Designing a minibinder for adenosylcobinamide kinase

The target is adenosylcobinamide kinase from Clostridia: MKMVIGGAYQGKTDYAKQAYPNLVWSDGASCDLKDIFSCSGIVHFEEFVRRWIRENKAEHATDLAEQILQENPDLIVVTAEVGYGLVPVDAFERQYREAVGRICTNLAACADRVDRVQCGIGIRIK

The starting binder is: SRRRLLRRLRRLAARIEELAARIRRGEASAAEVAEFFRAADRFFAESANLPELREIRLRLGRGP

The predicted pose of the binder on its target:
Amino acid sequence: MKMVIGGAYQGKTDYAKQAYPNLVWSDGASCDLKDIFSCSGIVHFEEFVRRWIRENKAEHATDLAEQILQENPDLIVVTAEVGYGLVPVDAFERQYREAVGRICTNLAACADRVDRVQCGIGIRIK
Amino acid sequence: SRRRLLRRLRRLAARIEELAARIRRGEASAAEVAEFFRAADRFFAESANLPELREIRLRLGRGP
């Protein structure tokens, strides 16, 4: 598994597409939720987690991470760094922030490469 | 003051762009790369609620 993470938008996706050319990318904002177990790469993974939690319970977030690692270990994940900035007022947004952070921590612990992107510049951090 | 903060953040944005250019040319040291990421993190955190800097945030966030 490989990950590309970063704060603000746009730089991560372009960086990932250059680093892993000719990959077919699923969009986490719109893909079928079951595609996570078979796709080669996913962009907007934080939006995938948001959609998944709406269909499932946030407490099962660790189970999702483990299942992804077991069933799609070669997945390339592009995701926003969630958890920076102000704590959300909305209870769902707080659950989401906590769940995506836990999932990404578990995925990063098992990833063989993690790149961080800011302002279109990527650096390998794992 | 707001005016002093905006001036400082515009200076920080210029430094971020300078460091980015050096990194892309392969001319940056490890210390300059570390400075770039710290400067970028600080700029986006401090400018988040400053509409005067929105265009700069969008330009920097897009990358090259």

All structures and binding effects here are computational predictions, with no experimental measurements behind them.

The first trial makes two swaps in the binder, I23->L and F44->Y, and is predicted to diminish binding sharply. In the starting design, I23 on the first helix rests against the target's I121, and F44 on the second helix against the target's C119. The variant has no reliable docked position, so we cannot tell whether the reshaped aliphatic side chain or the added hydroxyl is responsible. The starting design stays.

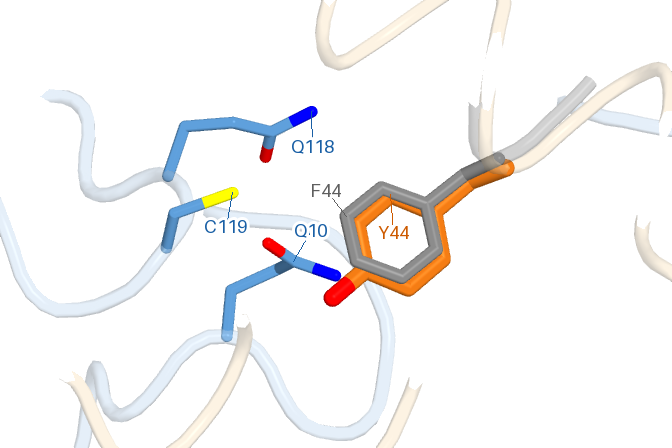
F44->Y near the target's Q10, Q118 and C119, with the old side chain gray, the new one orange and target residues blue. In every panel, a dashed line is a polar contact in that particular model; a bond that most other predictions lack is treated as absent in the text.

Trial 2 combines D41->Q with R62->M and is far inferior by the score. D41, on the binder's second helix, forms a salt bridge with the target's R116 and a hydrogen bond to its Q118, while the binder's tail residue R62 only grazes the target's Q10. Glutamine cannot supply the negative charge for that bridge, a plausible cost, but the model cannot place this variant confidently and both swaps are dropped.

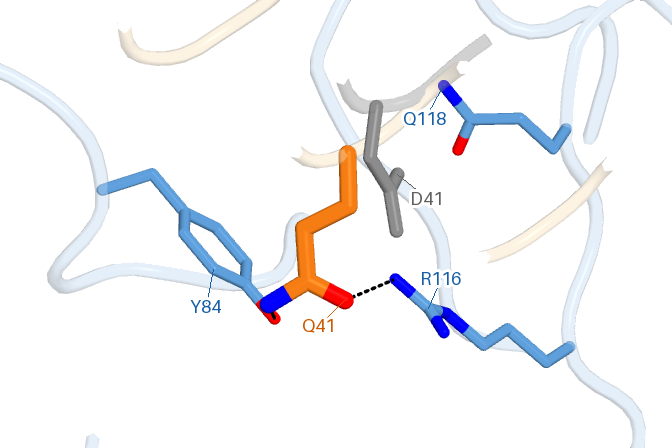
D41->Q beside the target's Y84, R116 and Q118.

Next come V33->M and G61->Y, which together are predicted to diminish binding. On the second helix, methionine settles against the target's I123, which valine only brushed. In the tail, tyrosine lies against the target's Y9 and Q10, where glycine made only glancing contact. The closer packing does not explain the setback, and the pair is not kept.

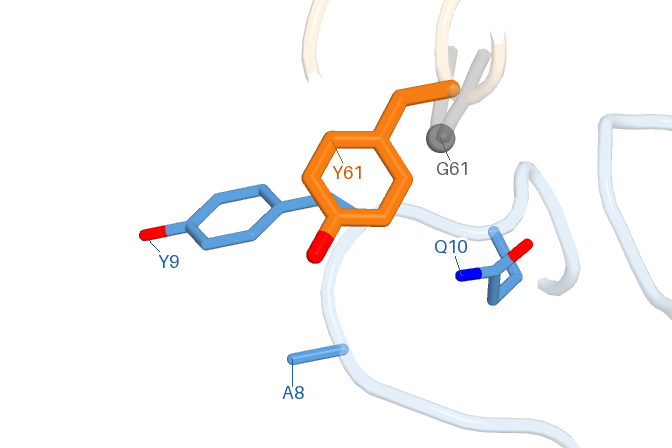
G61->Y with the target's A8, Y9 and Q10.

Trial 4, N49->F, leaves predicted binding about the same. This binder loop position goes from having no consistent partner to leaning on the target's L86, and the binder's A40 picks up contact with the target's Q118. A new hydrophobic contact evidently need not bring a gain, and the starting design remains the best design so far.

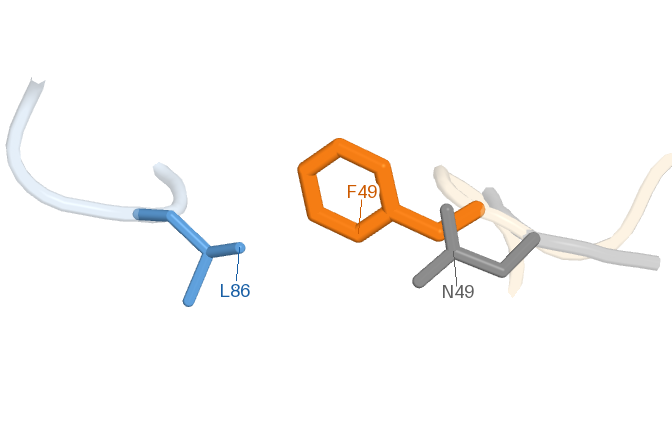
N49->F next to the target's L86.

Swapping F37->S and G61->S in trial 5 is predicted to boost binding. The binder's F37 lay across the target's Q118, I121 and I123. Serine gives up that packing and hydrogen-bonds to Q118, with backbone bonding involved too, while the binder's V33 now sits against I123. In the tail, S61 touches the target's Y9 and hydrogen-bonds to its Q10. Small polar side chains may suit these glutamines, though the credit cannot be divided. Both swaps are carried forward.

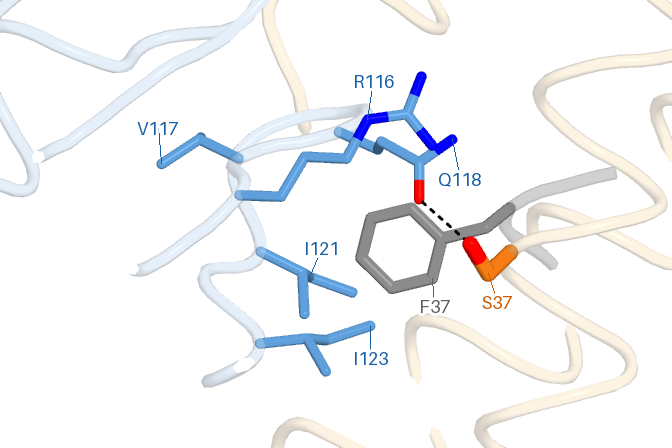
F37->S among the target's R116, V117, Q118, I121 and I123.

Trial 6 changes the new tail serine, S61->Y, and is superior by the score. The hydrogen bond to the target's Q10 disappears, while contact with its Y9 remains. A broad aromatic ring probably makes a better partner for Y9 than serine does. Tyrosine here was also part of the unsuccessful pair in trial 3, so either V33->M or the different background may have masked its value. This becomes the best design so far.

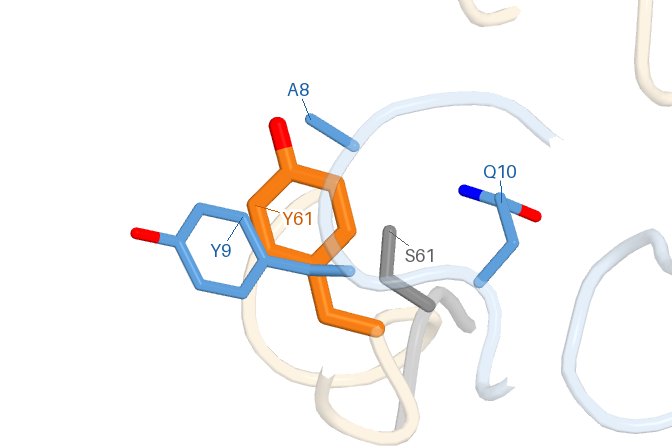
S61->Y alongside the target's A8, Y9 and Q10.

With A40->Y and Y61->L, trial 7 is predicted to diminish binding greatly. The binder's small A40 fits against the target's Q118, and Y61 against its Y9. No convincing complex emerges after the swaps. Tyrosine may crowd the helix face, or leucine may be a poor substitute for the ring, and neither is adopted.

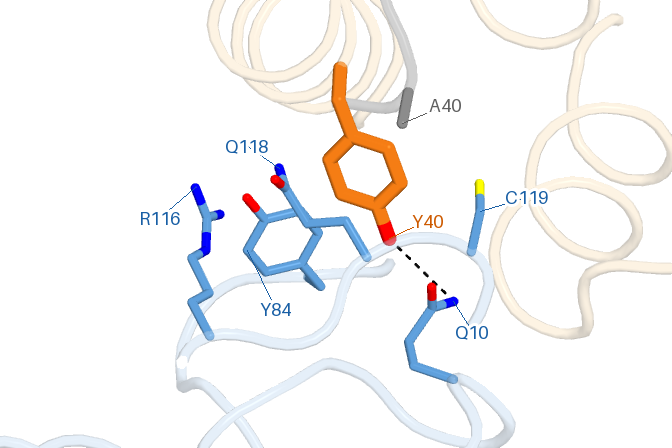
A40->Y with the target's Q10, Y84, R116, Q118 and C119.

Trial 8 pairs A20->W with P64->N and comes out far inferior by the score. A20, on the binder's first helix, just reaches the target's I121, and the terminal P64 makes backbone hydrogen bonds with the backbone of the target's K12 and T13. The variant's placement is uncertain. Tryptophan could be too bulky, and losing proline's ring could loosen the tail, so both original residues stay.

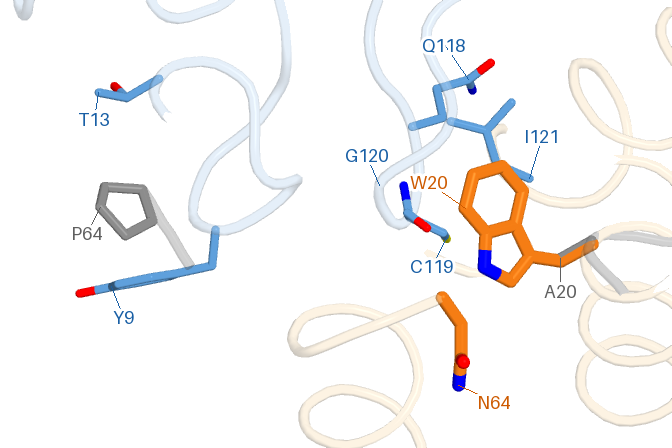
P64->N and A20->W laid onto the earlier design's pose, with the target's Y9, T13, Q118, C119, G120 and I121.

In trial 9, S37->L and D41->V are predicted to diminish binding severely. Both binder residues hydrogen-bonded to the target's Q118, and D41 also paired with its R116. The model finds no dependable arrangement for the variant, which is set aside. Hydrocarbon side chains can neither hydrogen-bond nor balance a charge, so they probably suit this polar patch poorly.

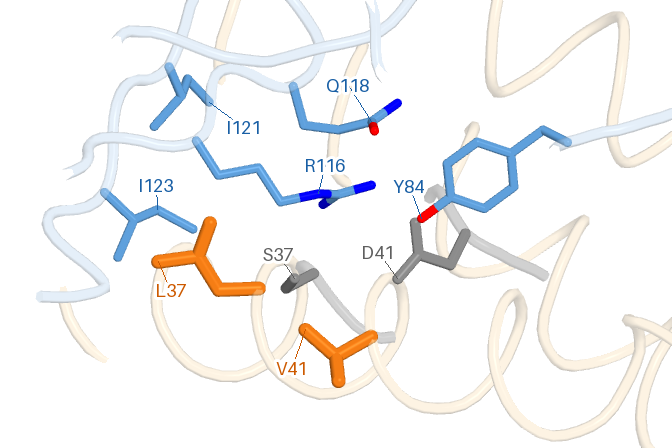
S37->L and D41->V facing the target's Y84, R116, Q118, I121 and I123.

A20->Y and R62->Q, tested in trial 10, are far inferior by the score. In the best design so far, the binder's R62 bonds backbone to backbone with the target's Y9 and lies along its C119 and G120. Glutamine could in principle keep the backbone bond, but it is shorter and uncharged, and tyrosine adds considerable bulk near the target's I121. With no trustworthy docking to separate these possibilities, both swaps are discarded.

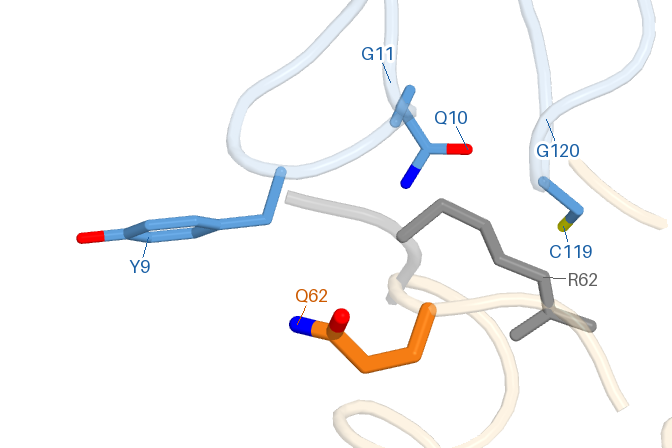
R62->Q laid onto the earlier design's pose, near the target's Y9, Q10, G11, C119 and G120.

Trial 11 introduces F36->Y and P64->L, and is predicted to diminish binding heavily. F36, on the binder's second helix, nestles among the target's Q118, C119, I121 and I123, where an added hydroxyl might be hard to accommodate. Replacing P64 may also disturb the tail's backbone bonds to the target's K12 and T13. The variant cannot be positioned with confidence, and neither swap is retained.

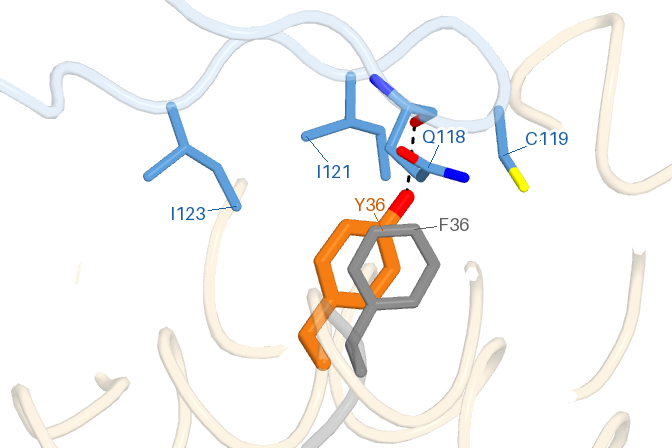
F36->Y amid the target's Q118, C119, I121 and I123.

The swaps in trial 12 are V33->L and D41->N, and the result is far inferior by the score. The binder's L33 only skims the target's I123, against which valine sat well. N41 hydrogen-bonds to the target's R116 and Q118, but the salt bridge is gone. Asparagine is nearly the same shape as aspartate, which suggests that charge matters, although the looser packing at 33 may contribute. The best design so far is unchanged.

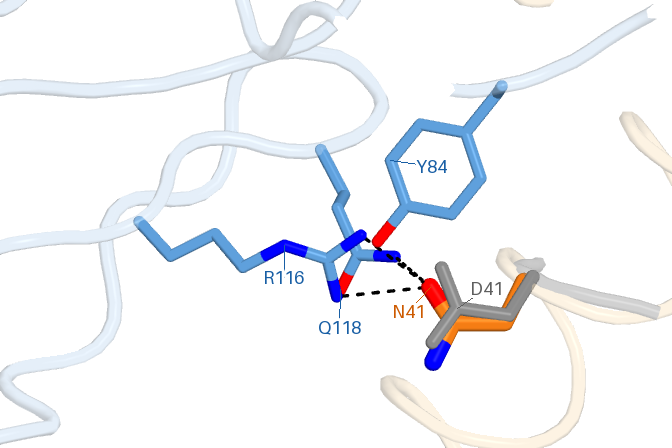
D41->N with the target's Y84, R116 and Q118.

Trial 13 tries D41->T with N49->E and is predicted to diminish binding by a wide margin. The binder's loop position 49 grazes the target's L86 both before and after. Threonine, like asparagine, hydrogen-bonds to the target's R116 and Q118 without a salt bridge. The lost charge pairing is the likelier cause, though it is again not tested alone, and the pair is dropped.

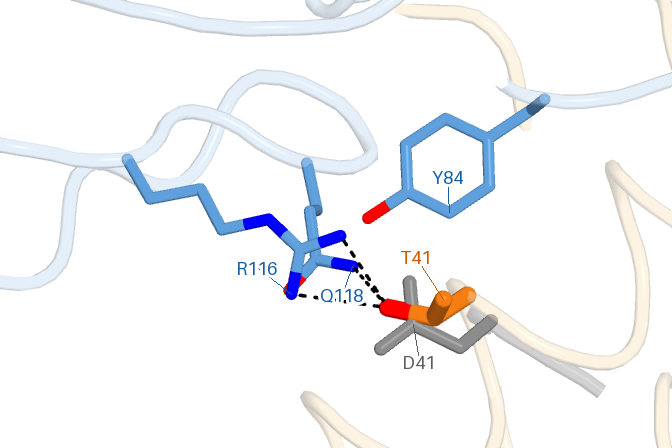
D41->T near the target's Y84, R116 and Q118.

On its own, F44->H in trial 14 is inferior by the score. The binder's phenylalanine pressed against the target's Q10 and C119, whereas histidine only brushes A8 and Q10. Elsewhere, the binder's R24 loses its hydrogen bond to the C119 backbone and F36 loses contact with C119, although A20 now packs against the target's I121. The smaller, more polar ring seems less able to seat the binder around C119, so F44 stays.

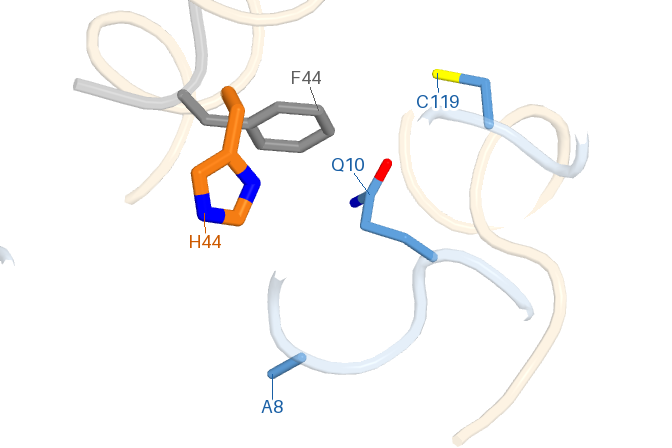
F44->H beside the target's A8, Q10 and C119.

Trial 15 brings S37->G and R62->N, which are predicted to diminish binding substantially. The binder's G37 keeps a backbone hydrogen bond to the target's Q118 but has no hydroxyl to offer. N62 holds no lasting contact, giving up arginine's backbone bond to the target's Y9 and its packing along C119 and G120. Even a backbone bond may depend on a side chain holding the tail in place. Either loss could matter, and both swaps are left behind.

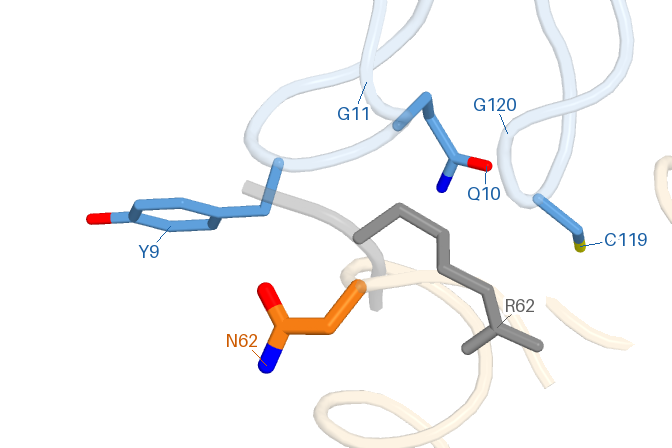
R62->N with the target's Y9, Q10, G11, C119 and G120.

Y61->F, in trial 16, is about level by the score. Either ring on the binder's tail rests on the target's Y9, which suggests that the aromatic surface does the work and the hydroxyl adds little. The best design so far keeps its tyrosine.

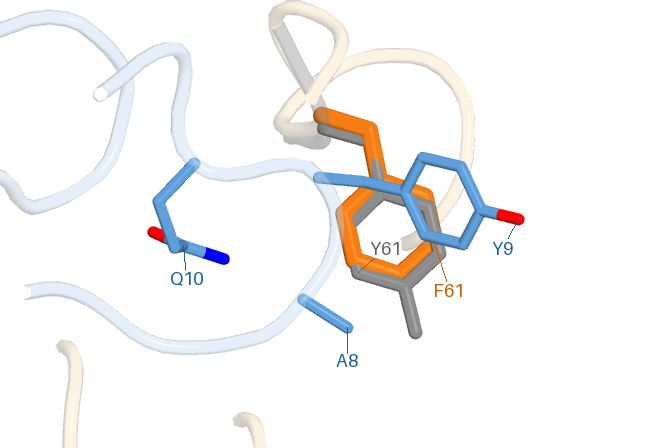
Y61->F next to the target's A8, Y9 and Q10.

Trial 17 joins D41->H and F44->L and is predicted to diminish binding steeply. Histidine removes the binder's negative charge opposite the target's R116, and leucine replaces the ring that covered its Q10 and C119. Either could be costly, but the modelled complex is too uncertain to show which. Neither is carried forward.

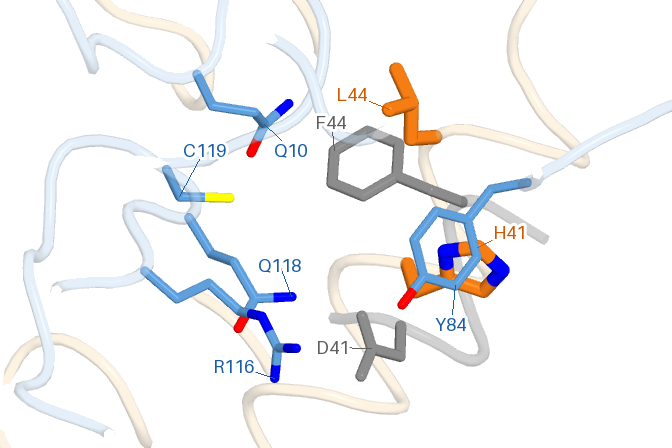
D41->H and F44->L with the target's Q10, Y84, R116, Q118 and C119.

Trial 18 makes two swaps in the first helix, L6->I and A20->V, and is predicted to boost binding. The binder's position 6 has no regular contact with the target either way. V20 packs against the target's I121, which alanine scarcely reached, while the binder's R24 loses its hydrogen bond to the target's C119 backbone. A modest increase in hydrophobic size at 20 is the likelier benefit, though an indirect effect of I6 is possible. Both swaps are kept.

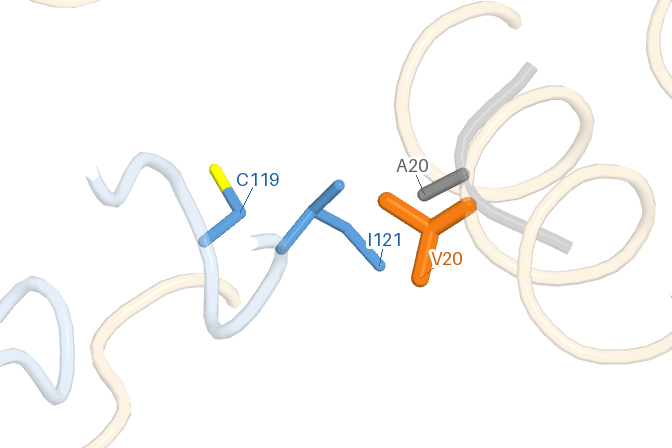
A20->V near the target's C119 and I121.

That design is the best overall. It carries L6->I, A20->V, F37->S and G61->Y, is far superior to the start by the score, and has a confidently predicted interface.

Its sequence is: SRRRLIRRLRRLAARIEELVARIRRGEASAAEVAEFSRAADRFFAESANLPELREIRLRLYRGP

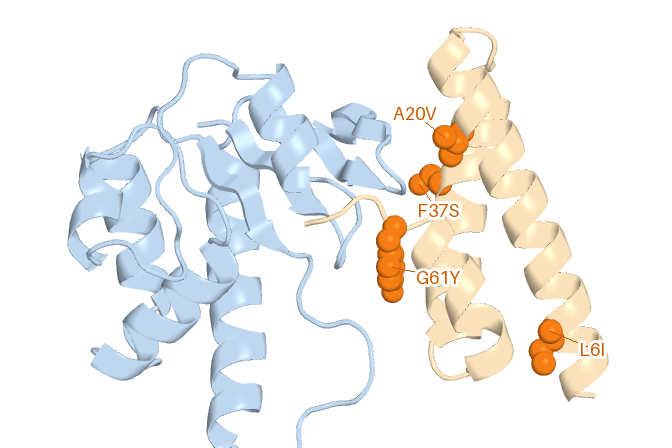
The whole final complex, with the target pale blue, the binder pale orange and side chains that differ from the start as orange spheres.

The predictions favor a binder that covers the target's I121 and I123 with well-fitted hydrophobic surface. The binder's V20, I23 and R24 meet I121, V33 meets I123, and F36 spans both along with Q118 and C119. Phenylalanine at 44 is preferred to histidine against the target's Q10 and C119. Large aromatics at 20 or 40 look risky, though they were only tried alongside other swaps.

At the target's R116 and Q118, the predictions favor a negatively charged D41, a small hydrogen-bonding S37 and a compact A40. Every variant lacking D41 fares much worse, always with a second swap present, even when hydrogen bonds survive.

In the binder's tail, they favor tyrosine or phenylalanine at 61 against the target's Y9, followed by R62, G63 and P64, whose backbone bonds to the target's loop and helix from Y9 to T13. The changes to avoid, on these predictions, are removing the charge at 41, shortening R62, replacing P64 and putting a more polar ring in place of F44.